The target was a lipocalin-like domain-containing protein from the Bacteroidota/Chlorobiota group. Its site spanned β-strands and adjoining loops, where nonpolar side chains such as L37, F39, I41, M113, M114 and F118 lay among polar ones such as H43, E68, N111 and R116.

Target sequence: MIFNLIISLIIITLNEDVEKENLVGNWERVCLENDALGFQISHCNFFGDREMFINEWNYIEMTYKNGERRFYDYSLDGDKLKIFHKYNEEVNTNITIDGDTLIIESKEIYNEMMNRKFEAEYNRVYFVRDN

The starting design, an 83-residue helical minibinder, met this surface mainly through helices 1 and 4.

Starting sequence: SKFYKEMEAYFREANKAFQEFAASKTEEARQKVKKAVDAFAKWYSENGNDPLVKKLLKLLQKAADEGNIKQIELTLLQISFFI

The predicted pose of the binder on its target:
């Protein structure tokens, strides 16, 4: 009986809760990693190409390189960040804040220009705090 | 910026042609995708400098040549992250 319990032990990796006060602020996208095409894409040479402002009233403003600004509601529960897009589309993400780095991970991507939600096996976006 | 507004314009034309091809699945529509994608790739070769975007545009051209709807769609998604 005891020997069978050792095999069933599951290592659960728990992400730390994120406090909204640490999420609020200005962020600059610096890296993108995903594996949506059967090969890994990793690009860390973004320099001010996409800015994200997150406020305490559950509002995100994205500023794009073409000058467009897009606005999203969000909700934060622990390390889970839900972003609300048009037409009741929701994107569920997990976030980590490590000092001045915000990491947003998801298996769903809503693309505004294509007006469509995509499933991805892996999508990770890195932001740095813009002071 | 003018560069990113132009890049978006090329992207939107390629995506429009793709949506028409995905709906009709005709050779005429595929040729329109090929034209839009080739124009995008040519413009980027003359004006852009990101080697990953150049690689993605070559993959998009190949997908358009093959008429591979799924690969066209996913490659467009990947390029959109750079706009």
């Amino acid at each position: 009986m005891i020997f069978n319990l050792i095999i069933s032990l599951i290592i659960i990796t728990l992400n730390e809760d994120v406090e909204k006060e640490n999420l609020v602020g200005n962020w600059e996208r610096v890296c993108l990693e995903n594996d949506a095409l059967g090969f890994q894409i990793s690009h860390c040479n973004f320099f001010g190409d996409r800015e994200m402002f997150i406020n305490e009233w559950n509002y995100i403003e994205m500023t794009y390189k073409n000058g467009e600004r897009r606005f999203y509601d969000y909700s934060l529960d622990g390390d889970k960040l839900k972003i609300f897009h048009k037409y009741n589309e929701e994107v569920n993400t997990n976030i980590t804040i490590d000092g001045d780095t915000l990491i947003i991970e998801s298996k769903e991507i809503y693309n505004e220009m294509m007006n469509r939600k995509f499933e991805a096996e892996y999508n990770r976006v890195y932001f740095v705090r813009d002071n | 910026s003018k560069f990113y507004k132009e890049m978006e314009a090329y992207f939107r034309e390629a995506n429009k042609a793709f949506q028409e091809f995905a709906a009709s699945k005709t050779e005429e529509a595929r040729q329109k995708v090929k034209k839009a994608v080739d124009a995008f790739a040519k413009w980027y070769s003359e004006n852009g400098n990101d080697p990953l975007v150049k690689k993605l545009l070559k993959l998009l051209q190949k997908a358009a040549d093959e008429g591979n709807i799924k690969q066209i769609e996913l490659t467009l998604l990947q390029i959109s992250f750079f706009i």

All structures and changes in binding described here were predicted, not measured. Each step made replacements in the incumbent, the best binder so far, and was compared with it.

## Step 1: Helix 4

L76F/F82L weakened the modelled interaction. Both positions kept their partners, F76 against target M114 and L82 against target H43 and F46. Elsewhere, binder L59 lost target F39 and binder L77 lost target I109, so the altered bulk may have shifted the helices.

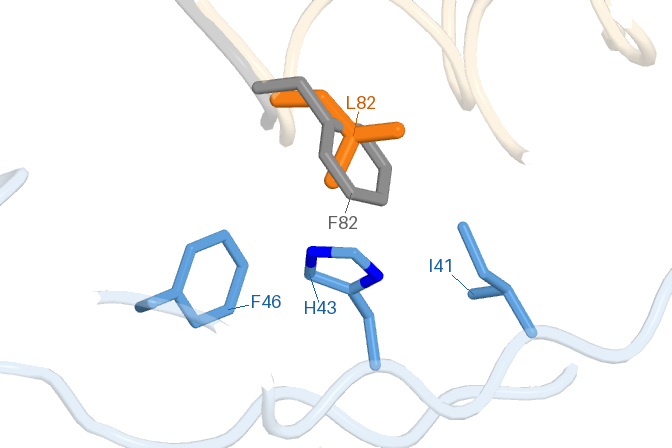
Binder replacement F82L beside target I41, H43 and F46, with the old side chain gray, the new one orange and target residues blue. Dashes in these pictures mark polar contacts in a single prediction; the discussion ignores those that don't recur across predictions.

## Step 2: Two faces of helix 4

The predicted effect of L74I/S80N was negative. I74 kept target L37 and added F39, while N80 preserved the hydrogen bond to target N111. Binder I83 left target M113, but new contacts appeared too, leaving no clear explanation.

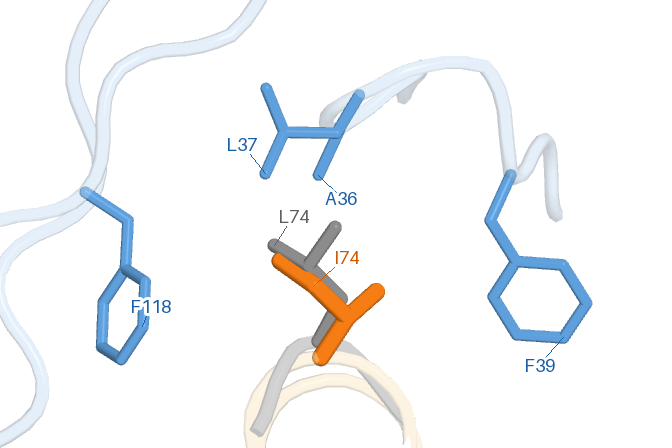
L74I among target A36, L37, F39 and F118.

## Step 3: Helices 1 and 4

E8M/L74F ranked about level with the incumbent, which stayed. M8 traded a hydrogen bond to target N66 for packing on M113 and removed a negative charge near target E68, which formed a salt bridge with binder R12. F74 reached target F118 as well as L37. Gains and losses may have cancelled.

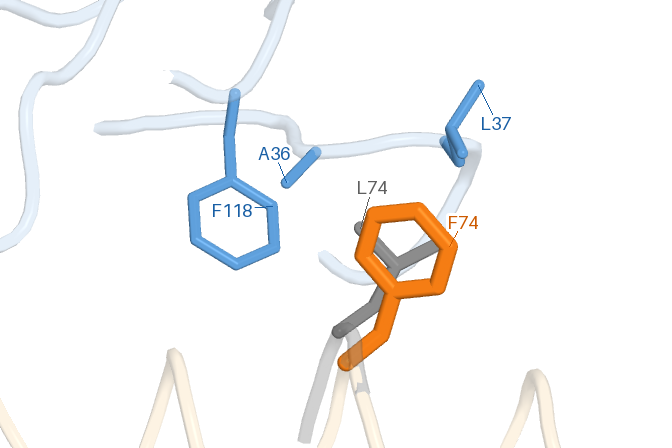
L74F beside target A36, L37 and F118.

## Step 4: The end of helix 4

With L77H/F81L the modelled interaction grew stronger, and this design became the incumbent. H77 retained leucine's packing on target I109, N111 and F118 and added a hydrogen bond to N111: a flat, polar ring plausibly suited this mixed patch. L81 lost target I109, but its backbone gained a bond to target R50. Neither replacement was tested alone.

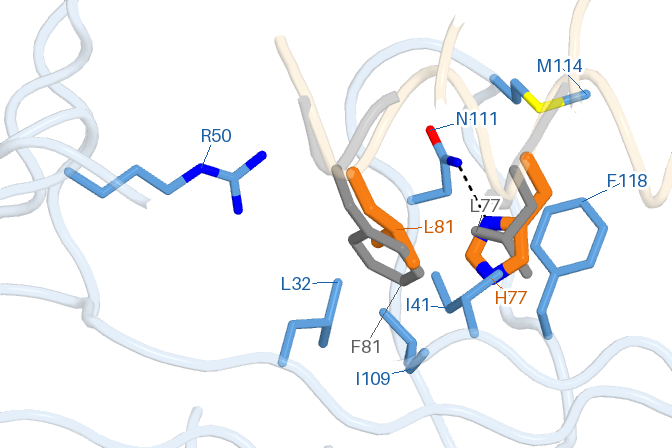
F81L and L77H with target L32, R50, I109, N111 and F118.

## Step 5: The middle of helix 4

E73L/L74M/Q78F ranked far worse. L73 could not keep glutamate's salt bridge to target R116, and M74 lost target F118. F78 packed broadly on target N34, A36, F39 and I41 but gave up the hydrogen bond to the F39 backbone. The added nonpolar contact apparently could not repay these losses.

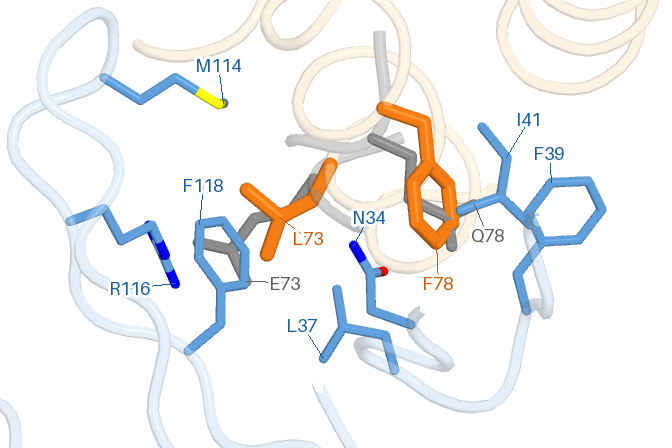
Q78F and E73L near target N34, F39, I41, R116 and F118.

## Step 6: A loop and the C-terminus

D50N/S80Q/I83L had a strongly negative predicted effect. N50 still bonded to target H43, Q80 to target N111, and L83 still touched target M113. However, binder H77 stopped packing on N111, and the L81 backbone lost target R50. The longer glutamine may have crowded a space that suited serine.

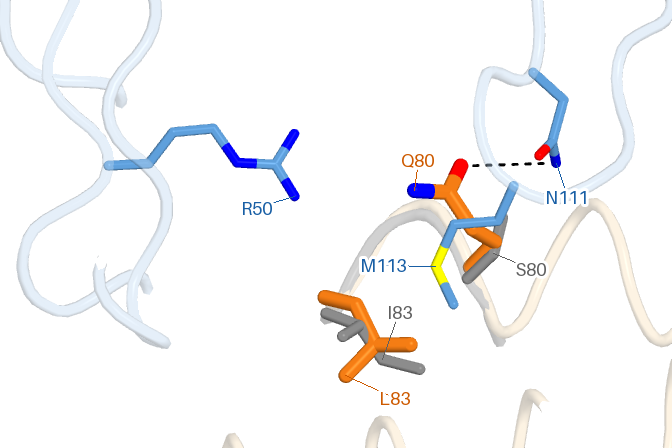
S80Q and I83L beside target R50, N111 and M113.

## Step 7: Helices 3 and 4

L56D/H77F ranked worse. F77 touched a wider nonpolar patch, including target L37, I41 and M114, but could not hydrogen-bond to N111. D56 had no stable target partner, and its helix 3 neighbours L52 and L59 lost target I41 and F39, respectively. Either the missing bond or a charge unsettling helix 3 could have been responsible.

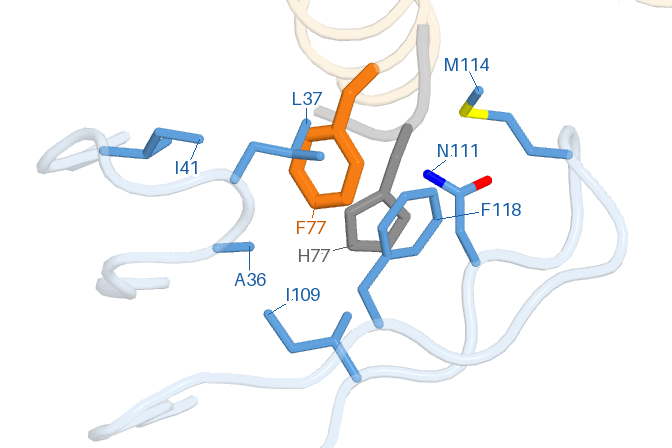
H77F surrounded by target L37, I41, I109, N111, M114 and F118.

## Step 8: Positions 59 and 71

L59M/Q71A left the modelled interaction essentially unchanged and was not retained. Methionine, similarly nonpolar, took over leucine's contact with target F39. Position 71 made no lasting contact with the target in either form.

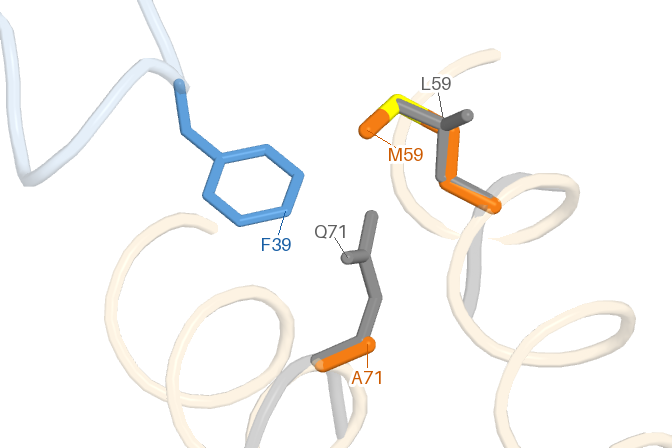
L59M and Q71A, shown with target F39.

## Step 9: Along helix 4

E73Y/H77M/I83W ranked far below the incumbent. The complex could not be modelled with confidence, so its new contacts were unknown. The replacements removed the groups that had bonded to target R116 and N111 and enlarged the residue beside M113, any of which might have mattered.

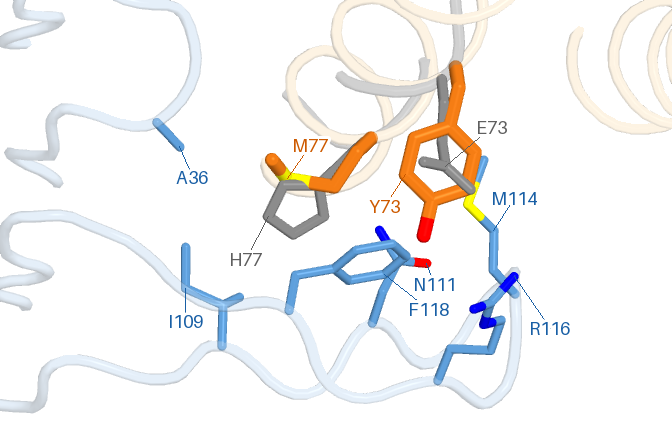
H77M and E73Y, shown with target I109, N111, R116 and F118.

## Step 10: Positions 8, 50 and 52

E8R/D50G/L52F made the modelled interaction much weaker. R8 formed a salt bridge with target E68, but sat near the like charge of target R70 and lost the bond to N66. G50 lost its hydrogen bond to target H43, and F52 kept only target I41. Releasing H43 at both positions may have been costly.

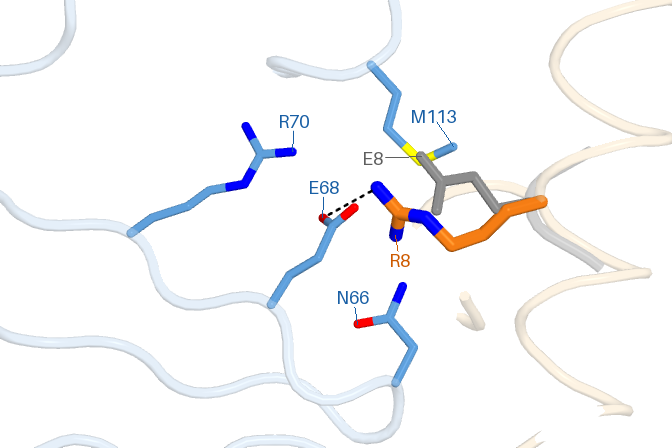
E8R among target N66, E68, R70 and M113.

## Step 11: Positions 59 and 74

The predicted effect of L59M/L74W was neutral, so the incumbent stood. M59 again rested on target F39, and the larger W74 added target A36 to L37 and F118. Perhaps offsetting this, binder Q78 lost its bond to the target F39 backbone and binder F82 lost target I41.

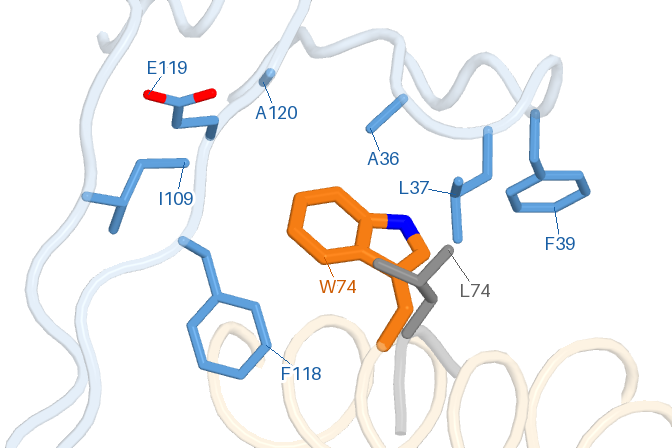
L74W near target A36, L37, F39 and F118.

## Step 12: Positions 11 and 77

F11L/H77N weakened the modelled interaction. L11 held target M113 but no longer reached M114. N77 kept the hydrogen bond to target N111 and the contact with F118, yet lost I109. That bond alone was apparently insufficient when both rings gave way to smaller side chains.

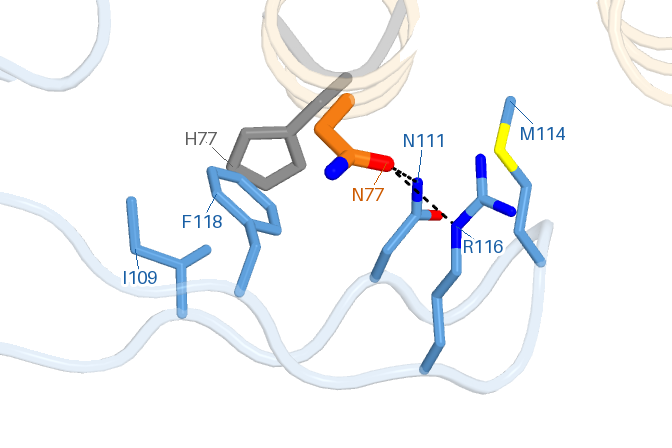
H77N beside target I109, N111 and F118.

## Step 13: Positions 8 and 74

E8Q/L74W ranked about the same and was set aside. Uncharged Q8 hydrogen-bonded to target N66 and E68, and binder R12 formed a salt bridge with E68. W74 spread onto target A36, E119 and A120. As in step 11, binder Q78 and F82 lost contacts, possibly cancelling the gains.

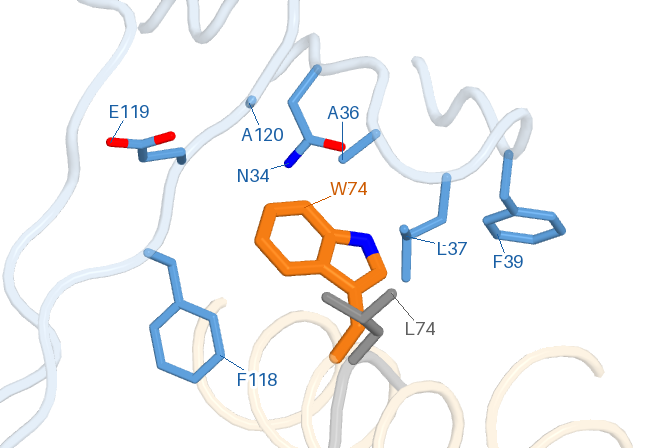
L74W with target A36, L37, F118, E119 and A120.

## Step 14: Positions 8, 15 and 78

E8Q/N15L/Q78N had a positive predicted effect and gave a new incumbent. Q8 again relieved the charge conflict with target E68, which paired with binder R12. L15 packed on target M114, which asparagine had only grazed. The shorter N78 exchanged its contacts with target F39 for packing on I41. Since E8Q had brought no net gain in step 13, the other replacements may have mattered more, though none was isolated.

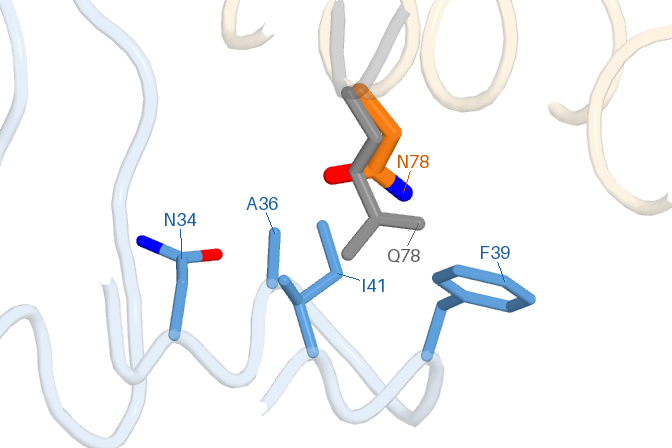
Q78N near target N34, A36, F39 and I41.

## Step 15: Helix 1

Y4F/L15F ranked worse. F4 still lay against target K65 and N66, and F15 against target M114, so the contacts did not explain the decline. Tyrosine's hydroxyl may have suited the polar loop, or a ring may have fitted position 15 less well.

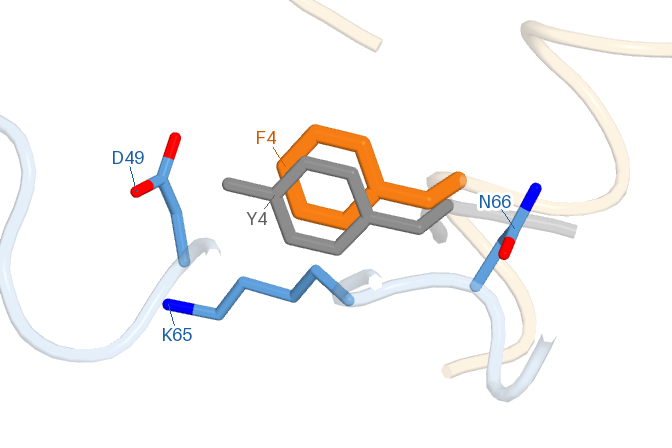
Y4F beside target D49, K65 and N66.

## Step 16: Positions 11 and 15

After F11L/L15N the modelled interaction was far weaker. L11 and N15 both touched target M113, but neither retained M114, and binder Q8 lost its bond to target E68. Together with step 12, this suggested that helix 1 benefited from covering M114 with nonpolar side chains.

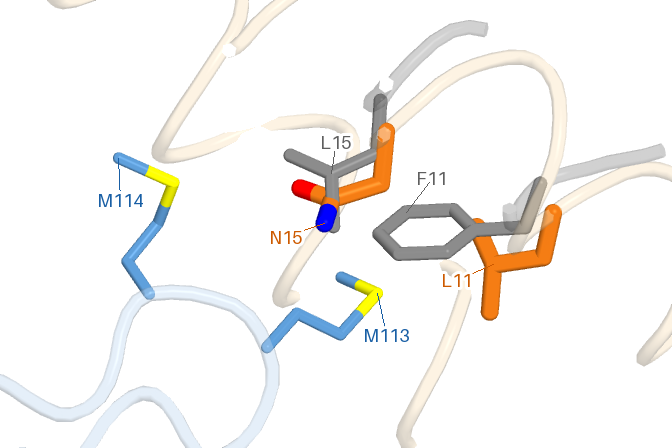
F11L and L15N facing target M113 and M114.

## Step 17: Positions 5, 52 and 83

The predicted effect of K5P/L52I/I83T was strongly negative. P5 still touched target N66, but proline lacks the backbone NH used in helical hydrogen bonding and may have distorted helix 1: binder S1 lost target K65, and binder F11 lost target M114. I52 exchanged target F39 for H43, while the smaller, polar T83 only brushed target M113.

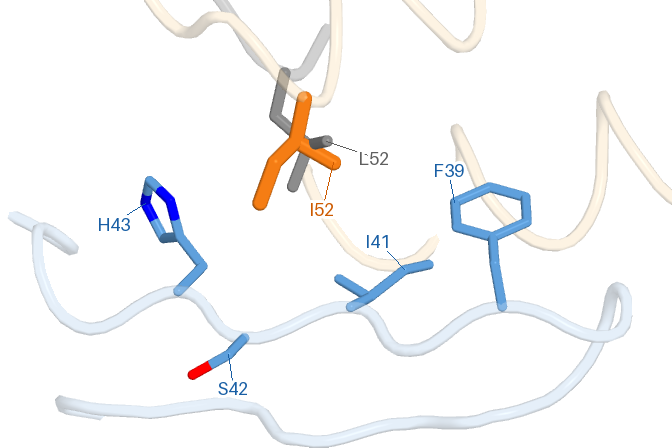
L52I near target F39, I41 and H43.

## Step 18: Positions 74 and 81

L74W/L81F strengthened the modelled interaction and was kept. W74 added target A36 to L37 and F118. The restored F81 kept its backbone bonds to target R29 and R50 and extended its packing from L32 and N34 to I41 and I109. Earlier pairs containing W74 had been neutral, which pointed to F81 or to the combination, and hinted that H77 had driven the gain in step 4.

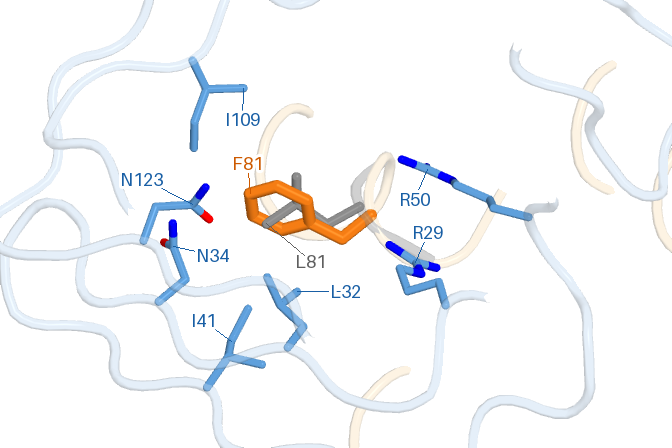
L81F among target R29, L32, N34, I41, R50 and I109.

## The final design

The design from step 18 was the best overall and ranked far better than the start, with a confidently predicted interface. It carried E8Q/N15L/L74W/L77H/Q78N, position 81 having returned to phenylalanine.

Final sequence: SKFYKEMQAYFREALKAFQEFAASKTEEARQKVKKAVDAFAKWYSENGNDPLVKKLLKLLQKAADEGNIKQIEWTLHNISFFI

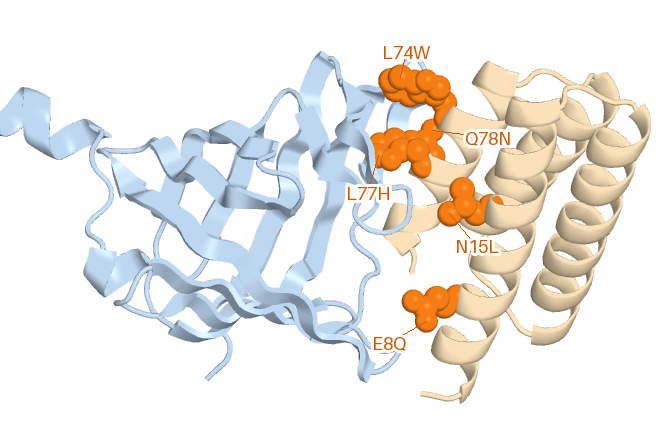
The final complex, with the target pale blue, the binder pale orange and side chains differing from the start as orange spheres.

## What the predictions favored

Because replacements came in groups, preferences at single positions remained inferences. On helix 4, the predictions favored an acidic E73 opposite target R116, a histidine at 77 that both packed and bonded to target N111, a small polar S80, and aromatic F81 and F82 over the target's strands. Position 74 tolerated large rings against target L37 and F118, and position 78 suited an amide.

On helix 1, they favored nonpolar F11 and L15 over the target's methionine pair, with neutral Q8 and basic R12 facing target E68. Binder D50 held target H43, helix 3 leucines covered target F39 and I41, and I83 rested on target M113.

The features to avoid, judging from the lower-ranked designs, were lost polar bonds to target H43, N111 or R116, an uncovered target M114, longer side chains at binder position 80, a charge at 56 and proline in helix 1. Extra packing did not improve the predictions when those polar bonds were given up.